# Mutating an antibody Fv against CbiX

An arginine on one helix of the target sat at the centre of this site, with loops from both antibody chains gathered around it. The target was the cobalamin biosynthesis protein CbiX from an unclassified Acidiferrobacter, possibly just one domain of it. All structures were modelled, and all effects on binding were predicted by scoring those models rather than measured.

Target sequence: MSPDARRARRVPRGIVTGGEGHLLVAHGSSDTRWRAPFEELARRLACRHPACPVVLSYLERAAPDVPRALSDLYHRGCRQIRVSPLFLSHGRHLQHDLPDLLADARRRHPDLIIVCAPALGERQDFLAALLAVLA

Starting Fv: VH: EVQLVESGGGLVQPGGSLRLSCAASGFTFHYDYMHWVRQAPGKGLEWVASISGYDGYTYYADSVKGRFTISADTSKNTAYLQMNSLRAEDTAVYYCARDQKTGNLAYWGQGTLVTVSS VL: DIQMTQSPSSLSASVGDRVTITCRASQSIGKYLAWYQQKPGKAPKLLIYSASNLQSGVPSRFSGSRSGTDFTLTISSLQPEDFATYYCQQHLSLPYTFGQGTKVEIK

The two are predicted to dock like this:
Amino acid sequence: MSPDARRARRVPRGIVTGGEGHLLVAHGSSDTRWRAPFEELARRLACRHPACPVVLSYLERAAPDVPRALSDLYHRGCRQIRVSPLFLSHGRHLQHDLPDLLADARRRHPDLIIVCAPALGERQDFLAALLAVLA
Amino acid sequence: EVQLVESGGGLVQPGGSLRLSCAASGFTFHYDYMHWVRQAPGKGLEWVASISGYDGYTYYADSVKGRFTISADTSKNTAYLQMNSLRAEDTAVYYCARDQKTGNLAYWGQGTLVTVSS
Amino acid sequence: DIQMTQSPSSLSASVGDRVTITCRASQSIGKYLAWYQQKPGKAPKLLIYSASNLQSGVPSRFSGSRSGTDFTLTISSLQPEDFATYYCQQHLSLPYTFGQGTKVEIK
């Protein structure tokens, strides 16, 4: 299986040369109203974790795209990046695009550790929260 | 229409300080990056510093780290470059440029000349 | 840092000529390559972004292409207003880096 699970352990103090960053990935739209909730989520997440840079990115129709957002986090000094896909499921088309983009980033930056979370709809904690809202 | 206007250039002695301004109009740069790019006389383009209008994060070229500070006042739609400990090699036309998060620079100001000479 | 090596450094051409300028990145930058035109005393003007996308308002005689880390700007039929200096720029990651420029002069 993926070595990313074994890399999730934090780098020990005293030998760390980079920090942890958080990449949010939304589907994307040219409509600013569509993007607004994701921008607000990113802002709130950044406020809760001021030491961890948070960058919102899109798969299509909005900037930044994923490769540029990963490069931004890397430039900010992040050497471990958590990727959070912000959709209920990937859908067939999206199941390959994000993994390919992450693979490209790993090749570009061999010292970068990327851990990608499941889509929100695949997470038990998210489904529980959603049920609470809908009930 | 998008418009960027730099100001604050001039003649300054080595070791001196200067503050450049980039006044933006025609857009709200809350969601944009603003960059400073310089060009020494007869030379090419060199990126200097950037600021994210969204979260205020700043970026610097190694040649200016510790000497230059980029900032923004979003209420005035203006970016600034504070230049300290100036050196002769900082002599250049300084441009500000708008980046809509794509990294390509579609909008540029007219530039302001900074001359560092004793 | 990602170095951009641009060639030639200058060229002479006549109106109507096909002009080709190349730029090579020192490492993979994907499609994230822009081309700029600069005339004396003026700011650079974006021509091409993402290797091959024409910026709005730019004449269609300008085109860009990519092969791996090699990028090409082509002017299919040079016009009098095209005599200028051209720069490539990688726009994947900071520090953004530019080629050293190609001056296109009238023959």
């Amino acid at each position: 299986m993926s070595p990313d699970a074994r890399r999730a352990r934090r780098v020990p103090r005293g030998i760390v040369t980079g920090g942890e960053g958080h990449l949010l990935v939304a589907h994307g739209s040219s409509d600013t109203r569509w993007r607004a909730p994701f921008e607000e989520l990113a802002r709130r997440l950044a406020c809760r974790h001021p030491a961890c840079p948070v960058v919102l990115s899109y798969l299509e129709r909005a900037a930044p795209d994923v490769p540029r957002a990963l490069s931004d986090l890397y430039h900010r000094g992040c050497r471990q990046i958590r990727v959070s896909p912000l959709f209920l499921s990937h859908g067939r088309h999206l199941q390959h695009d994000l993994p390919d983009l992450l693979a490209d980033a790993r090749r570009r930056h061999p010292d970068l550790i990327i851990v990608c979370a499941p889509a929100l709809g695949e997470r038990q904690d998210f489904l529980a929260a959603l049920l609470a809202v809908l009930a | 229409e998008v418009q960027l206007v730099e100001s604050g250039g001039g003649l300054v002695q080595p070791g001196g300080s200067l503050r450049l301004s980039c006044a933006a109009s025609g857009f709200t740069f809350h969601y944009d990056y603003m960059h400073w790019v310089r060009q020494a006389p007869g030379k090419g383009l060199e990126w200097v510093a950037s600021i994210s209008g969204y979260d205020g994060y700043t970026y610097y070229a190694d040649s200016v780290k510790g000497r230059f500070t980029i900032s923004a006042d979003t209420s005035k739609n203006t970016a600034y470059l504070q230049m300290n400990s100036l050196r002769a090699e900082d002599t250049a036309v300084y441009y500000c440029a708008r980046d809509q998060k794509t990294g390509n620079l579609a909008y540029w100001g007219q530039g302001t000349l900074v001359t560092v000479s004793s | 840092d990602i170095q951009m090596t641009q060639s030639p450094s200058s060229l002479s051409a006549s109106v109507g000529d096909r002009v080709t300028i190349t730029c090579r990145a020192s490492q993979s930058i994907g499609k994230y390559l822009a081309w700029y035109q600069q005339k004396p005393g003026k700011a650079p003007k974006l021509l091409i972004y993402s290797a091959s996308n024409l910026q709005s308002g730019v004449p269609s005689r300008f085109s860009g292409s990519r092969s791996g880390t090699d990028f090409t700007l082509t002017i299919s039929s040079l016009q009098p207003e095209d005599f200028a200096t051209y720069y490539c720029q990688q726009h994947l990651s900071l520090p953004y880096t530019f080629g050293q420029g190609t001056k296109v002069e009238i023959k």

Numbering is sequential along each chain. Antibody residues are labelled heavy or light, and unlabelled residues belong to the target.

In the starting model that arginine, R68, hydrogen-bonded to light Y96 and to the backbones of heavy K101, heavy T102 and light H91. Further along the helix, heavy Y33 and heavy Y59 bonded to D72, while CDR-H2 engaged R76. Each mutant was compared with its parent, the best design up to that point.

## 1. Heavy D55H and heavy G103M

Predicted affinity fell sharply with heavy D55H and heavy G103M, and the parent was kept. Heavy D55 in CDR-H2 had formed a salt bridge with R76, which a mostly neutral histidine would struggle to replace. Heavy G103 in CDR-H3 had only grazed R68, and methionine added bulk there. The mutant could not be placed reliably on the target, so either explanation was an inference.

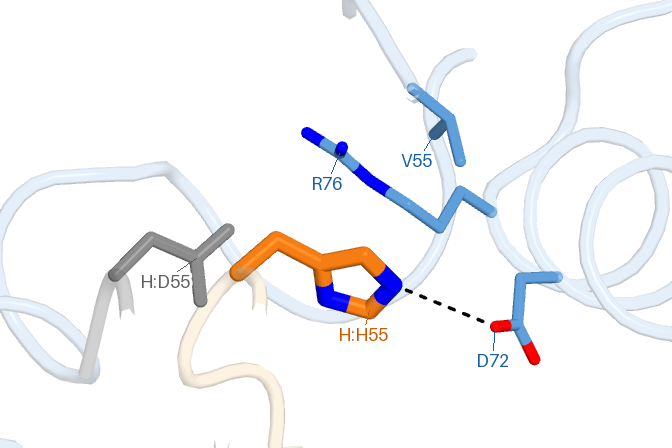
Heavy D55H near V55, D72 and R76, with the old side chain gray, the new one orange and target residues blue. Each close-up shows one of several predicted models, with close polar atoms joined by dashes; the discussion ignores those that don't recur across predictions.

## 2. Heavy D55G and light L92M

The mutant carrying heavy D55G and light L92M was far inferior by the score. Glycine removed the carboxylate that paired with R76. In CDR-L3, flexible methionine replaced a leucine that had rested against P67, R68, S71 and R108. Again no trustworthy pose emerged, and although the missing charge was a plausible cause, the leucine could have mattered too.

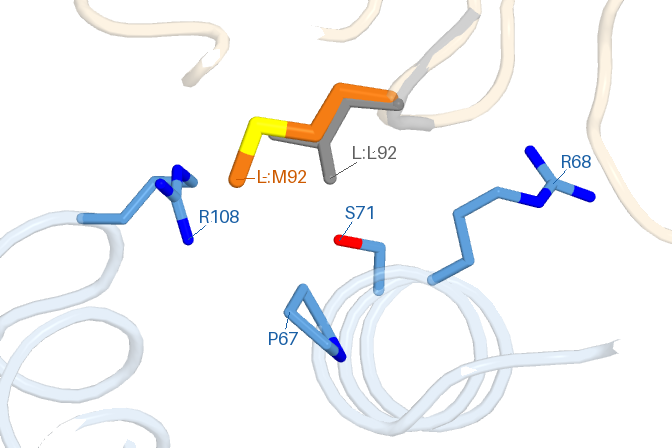
Light L92M with P67, R68, S71 and R108, the mutant laid onto the parent's pose.

## 3. Heavy T102S and light H91Y

Heavy T102S with light H91Y lowered predicted affinity. Both positions kept their backbone hydrogen bonds to R68, and the new tyrosine also leaned against that arginine. The contacts therefore did not explain the decline, though the loss of threonine's methyl group may have loosened CDR-H3.

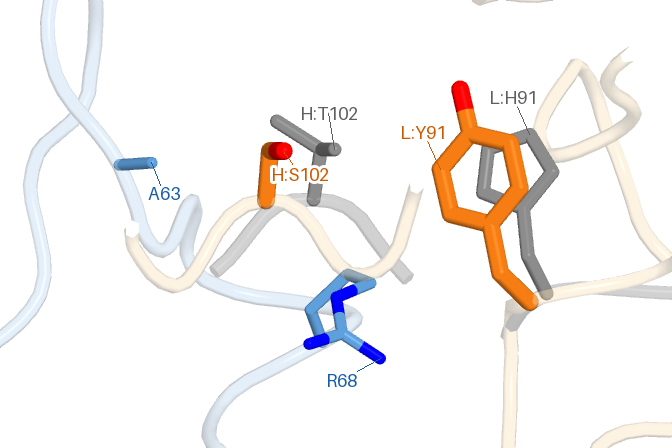
Heavy T102S and light H91Y beside A63 and R68.

## 4. Heavy Y54K and heavy T102Q

Combining heavy Y54K and heavy T102Q gave a mutant inferior by the score. The CDR-H2 tyrosine had brushed E39, A42 and R43, whereas lysine only just reached A42. Glutamine preserved the backbone bond to R68, and light L92 gained one to the same residue. With so little visibly lost, the cause was unclear.

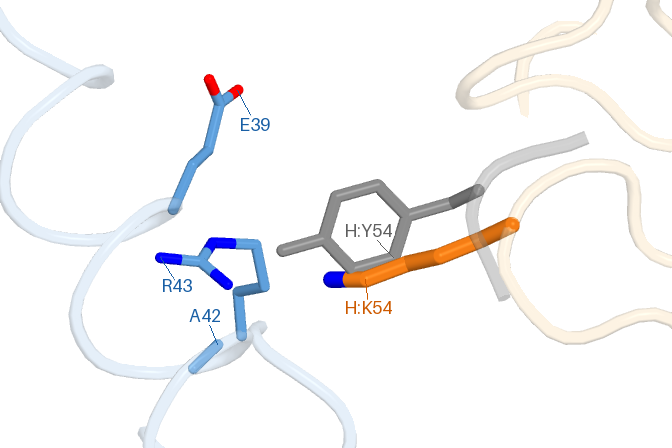
Heavy Y54K near E39, A42 and R43.

## 5. Heavy Y57N and light G30I

Heavy Y57N and light G30I brought a steep fall in predicted affinity. Heavy Y57 had lain against R76 and hydrogen-bonded to its backbone, and asparagine offered much less surface to cover an arginine. Light G30 in CDR-L1, in faint contact with R108, became a bulky branched residue. The model gave no dependable pose from which to judge the two changes.

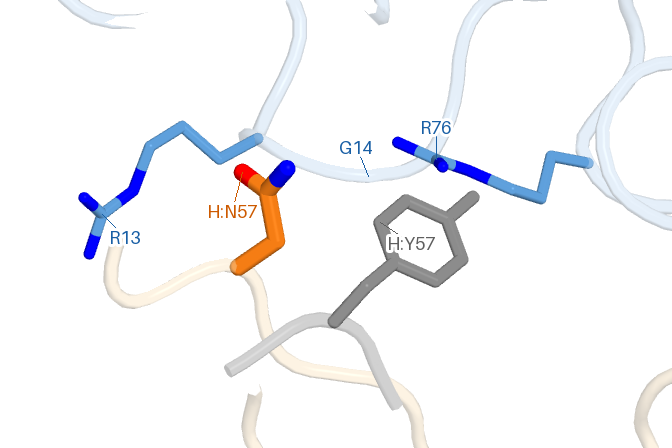
Heavy Y57N with R13, G14 and R76.

## 6. Heavy K101S and heavy T102S

Predicted affinity fell when heavy K101S was paired with heavy T102S. Both serines retained the backbone bonds to R68, and heavy S101 still touched A63 and P64. Elsewhere, heavy Y31 settled against E39 while light L94 lost its packing on H75. The smaller side chains may have supported CDR-H3 less well, even with its bonds intact.

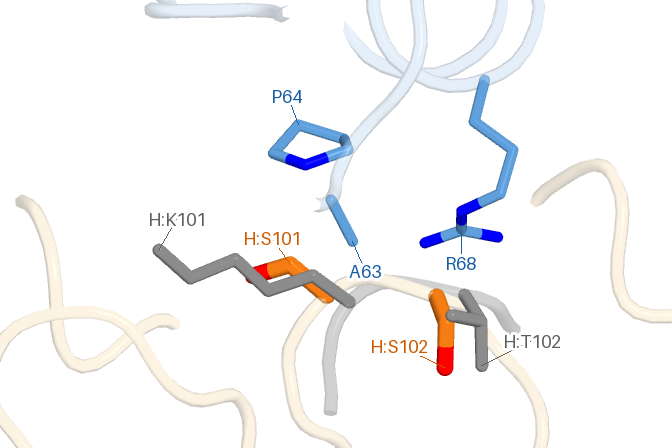
Heavy K101S and heavy T102S beside A63, P64 and R68.

## 7. Heavy Y31N and light P95K

With heavy Y31N and light P95K, predicted affinity rose, and this mutant became the parent. In CDR-H1, the tyrosine had made no consistent contact, and asparagine just reached E39. In CDR-L3, lysine skimmed H75 much as proline had.

The clearer changes were indirect: heavy D99 gained a salt bridge with R68, while light L94 stopped packing on H75. A countercharge for the central arginine could explain the gain, but neither mutation could be credited alone.

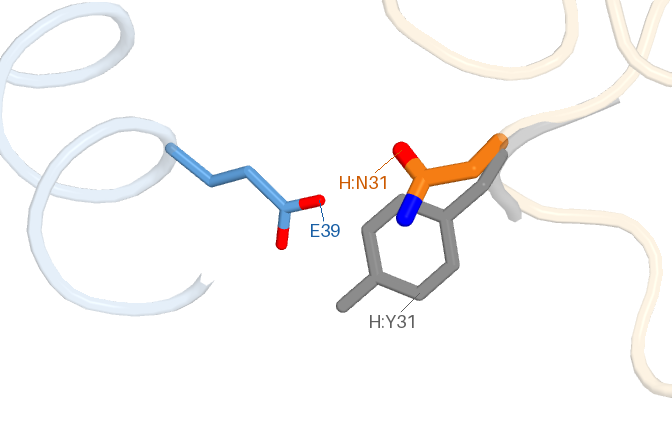
Heavy Y31N next to E39.

## 8. Light L94F and light Y96G

Light L94F plus light Y96G left predicted affinity about level, so the parent stayed. Phenylalanine lay against D72 as leucine had, while glycine gave up the tyrosine's hydrogen bond to R68. Backbone bonds from heavy K101 to R68 and from light S28 to R108 also disappeared. The contacts did not show why these losses cost so little, though the larger ring may have compensated.

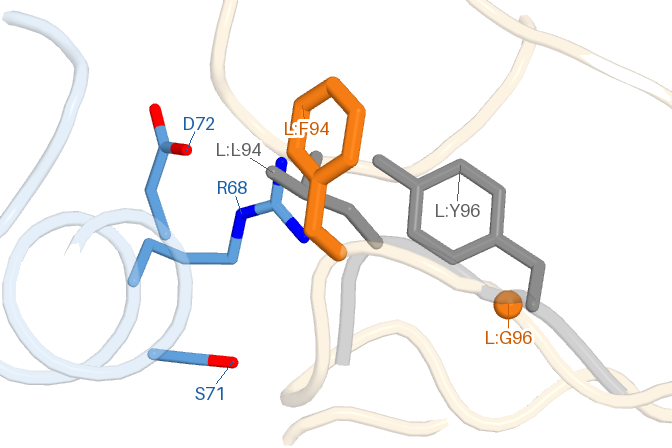
Light L94F and light Y96G with R68, S71 and D72.

## 9. Heavy T102G and light Y96V

The mutant with heavy T102G and light Y96V was inferior by the score. Glycine lost the backbone bond to R68 and only grazed it and A63, while valine made no lasting target contact. Light L94 picked up packing on R68 as light Y32 lost it. Removing two of the arginine's hydrogen-bond partners together probably accounted for the decline.

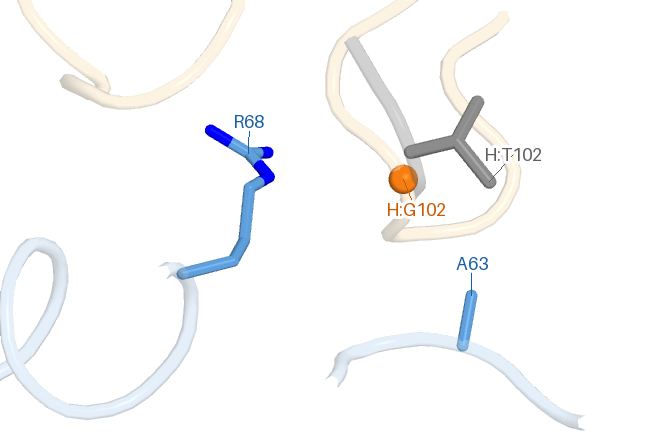
Heavy T102G beside A63 and R68.

## 10. Heavy G103L and light Y96S

Predicted affinity dropped heavily with heavy G103L and light Y96S. Leucine pressed against R68 where glycine had scarcely met it, serine lost the tyrosine's bond to R68, and the heavy K101 backbone bond went too. Since mutant 8 had tolerated losing those same bonds, crowding by the leucine was the likelier cause.

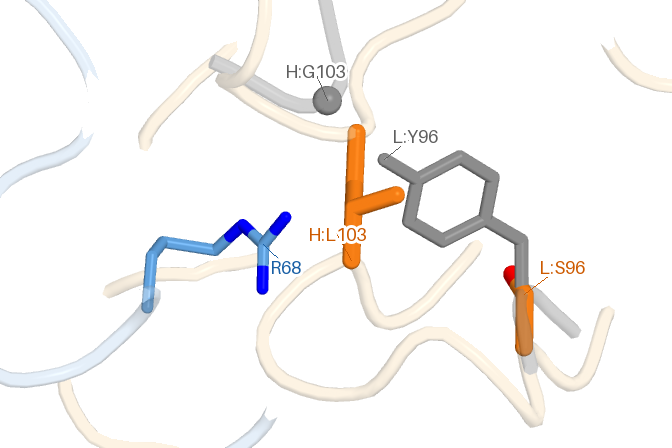
Heavy G103L and light Y96S around R68.

## 11. Heavy Y54S and heavy Y57W

Heavy Y54S with heavy Y57W was superior by the score and was carried forward as the new parent. Serine gave up the tyrosine's marginal contacts with A42, R43 and V54. Tryptophan lost the hydrogen bond to the R76 backbone but spanned both R76 and P53. Light L94 also gained a backbone bond to S71.

A broad indole suits the flat faces of arginine and proline, which would also fit the poor showing of asparagine in mutant 5. The serine's share remained unknown.

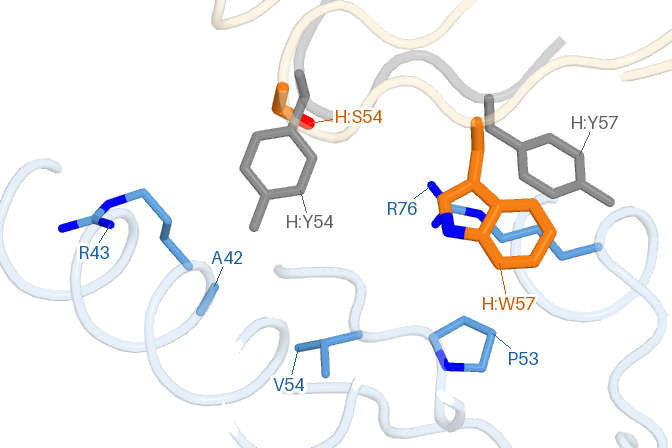
Heavy Y57W and heavy Y54S with A42, R43, P53, V54 and R76.

## 12. Heavy T102I and light L92I

A large fall in predicted affinity followed heavy T102I and light L92I. Light I92 reproduced the leucine's packing on P67 and R108 and its backbone bond to S71. Heavy I102, however, lost its backbone bond to R68 and made only glancing contact there and at A63. Heavy K101 lost its bond as well, although light Y96 gained packing on R68. This pointed towards a disturbed CDR-H3.

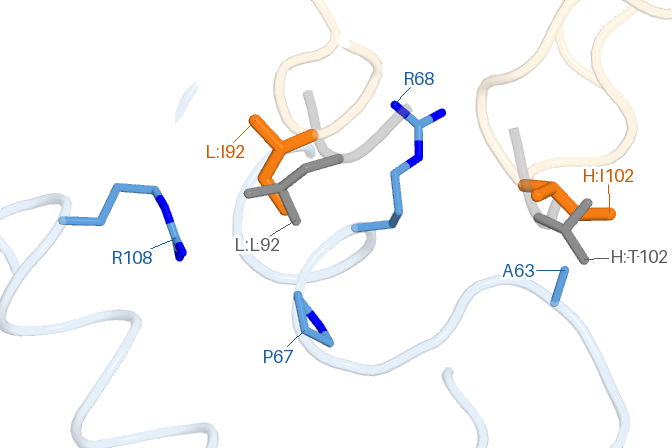
Light L92I and heavy T102I with A63, P67, R68 and R108.

## 13. Heavy G103W and light S93Q

By the score, heavy G103W with light S93Q was far inferior. Tryptophan put a large ring against R68, and glutamine traded the serine's hydrogen bond to H75 for simple packing. Light L94 lost its contacts with S71 and D72. As with methionine and leucine, bulk at heavy 103 accompanied a large drop, suggesting little room or a backbone shape that needed glycine.

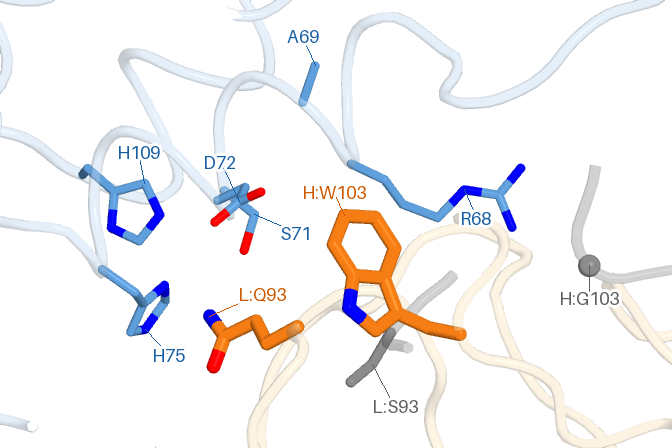
Light S93Q and heavy G103W near R68, S71, D72 and H75.

## 14. Light G30P and light L94Q

Light G30P and light L94Q sent predicted affinity down sharply, and the pose shifted. Proline met D97, D100 and L101, where glycine had grazed R108. Glutamine bonded to and rested on S71, giving up the leucine's packing on D72.

Heavy Y33 and heavy W57 found new contacts with R68 and H75 respectively, but heavy W57 left P53 and heavy Y59 lost its bond to D72. Heavy D55 exchanged its R76 salt bridge for a place near the like-charged D72, probably a costly move.

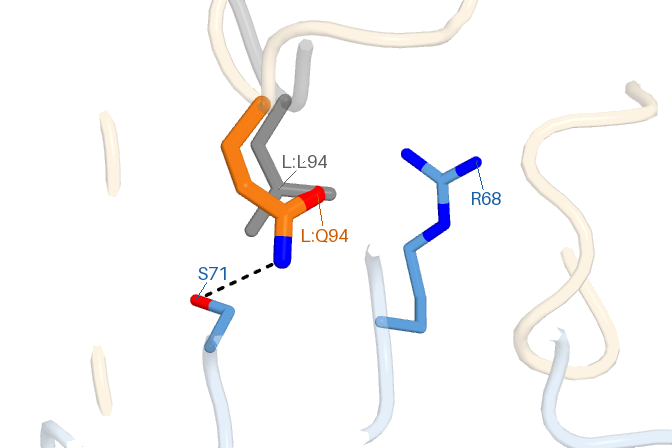
Light L94Q with R68 and S71, the parent laid onto the new pose.

## 15. Light Y32W and light K95R

The pairing of light Y32W and light K95R was inferior by the score. In CDR-L1, tryptophan kept the tyrosine's hydrogen bond to D65 and its packing on D65, P67 and R68. Arginine lay against H75, as lysine did in the parent. The larger side chains added no contacts, and the decline had no evident structural cause.

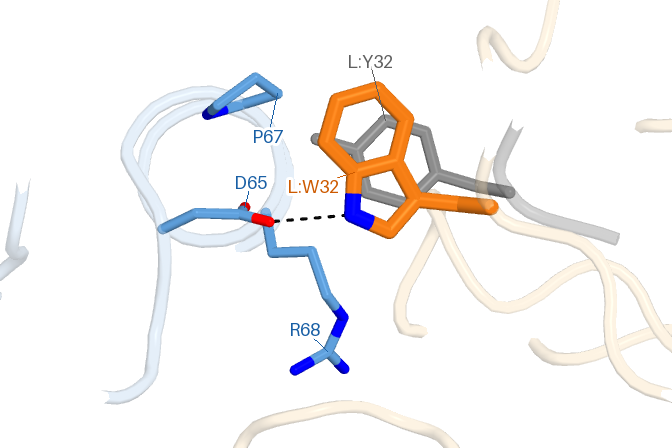
Light Y32W against D65, P67 and R68.

## 16. Heavy K101S and light S93T

Heavy K101S together with light S93T reduced predicted affinity. Heavy S101 again kept the lysine's contacts, but light T93 lost the hydrogen bond to H75 and only skimmed it and S71. Heavy N31 gained a bond to E39, and light L92 gained packing on R68. These were apparently outweighed by the losses, which also included the salt bridge from heavy D99 to R68, the light L94 bond to S71 and heavy Y59 packing on R76.

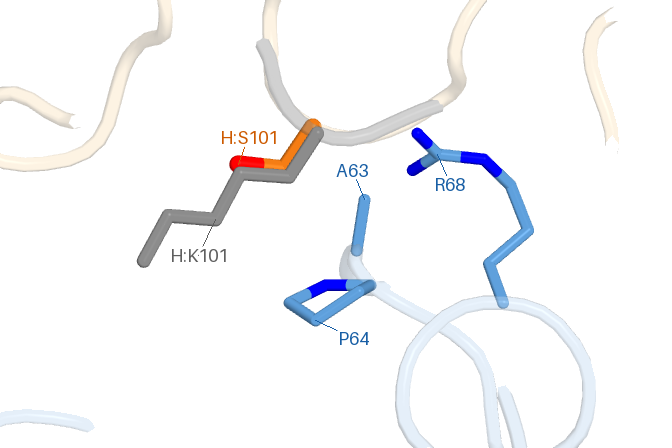
Heavy K101S beside A63, P64 and R68.

## What the predictions favored

The best design was mutant 11, which carried heavy Y31N, heavy Y54S, heavy Y57W and light P95K. It was far superior to the start by the score, and its interface was modelled with confidence.

Final Fv: VH: EVQLVESGGGLVQPGGSLRLSCAASGFTFHNDYMHWVRQAPGKGLEWVASISGSDGWTYYADSVKGRFTISADTSKNTAYLQMNSLRAEDTAVYYCARDQKTGNLAYWGQGTLVTVSS VL: DIQMTQSPSSLSASVGDRVTITCRASQSIGKYLAWYQQKPGKAPKLLIYSASNLQSGVPSRFSGSRSGTDFTLTISSLQPEDFATYYCQQHLSLKYTFGQGTKVEIK

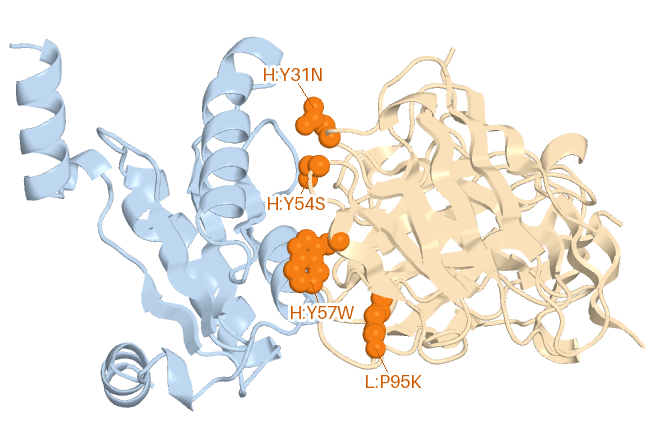
The final complex, with the target pale blue, the binder pale orange and side chains that differ from the start as orange spheres.

Because mutations came in pairs, each preference was an inference. Around R68, the predictions favored an acid at heavy 99 and backbone bonds from heavy K101, heavy T102 and light H91, with glycine retained at heavy 103. Light Y96 added a bond that proved dispensable in one pairing. At R76 they favored an acid at heavy 55 and a broad aromatic at heavy 57 that also reached P53.

Tyrosines at heavy 33 and heavy 59 supplied hydrogen bonds to D72, and light Y32 did the same for D65. In CDR-L3, the preferred pattern was leucine at light 92 against P67 and R108, serine at light 93 for H75, and a hydrophobic side chain at light 94.

The changes to avoid, by these predictions, were adding bulk at heavy 103, replacing the glycine at light 30, removing the charge at heavy 55, shrinking heavy 57, and altering heavy K101 or heavy T102, even when their backbone bonds survived.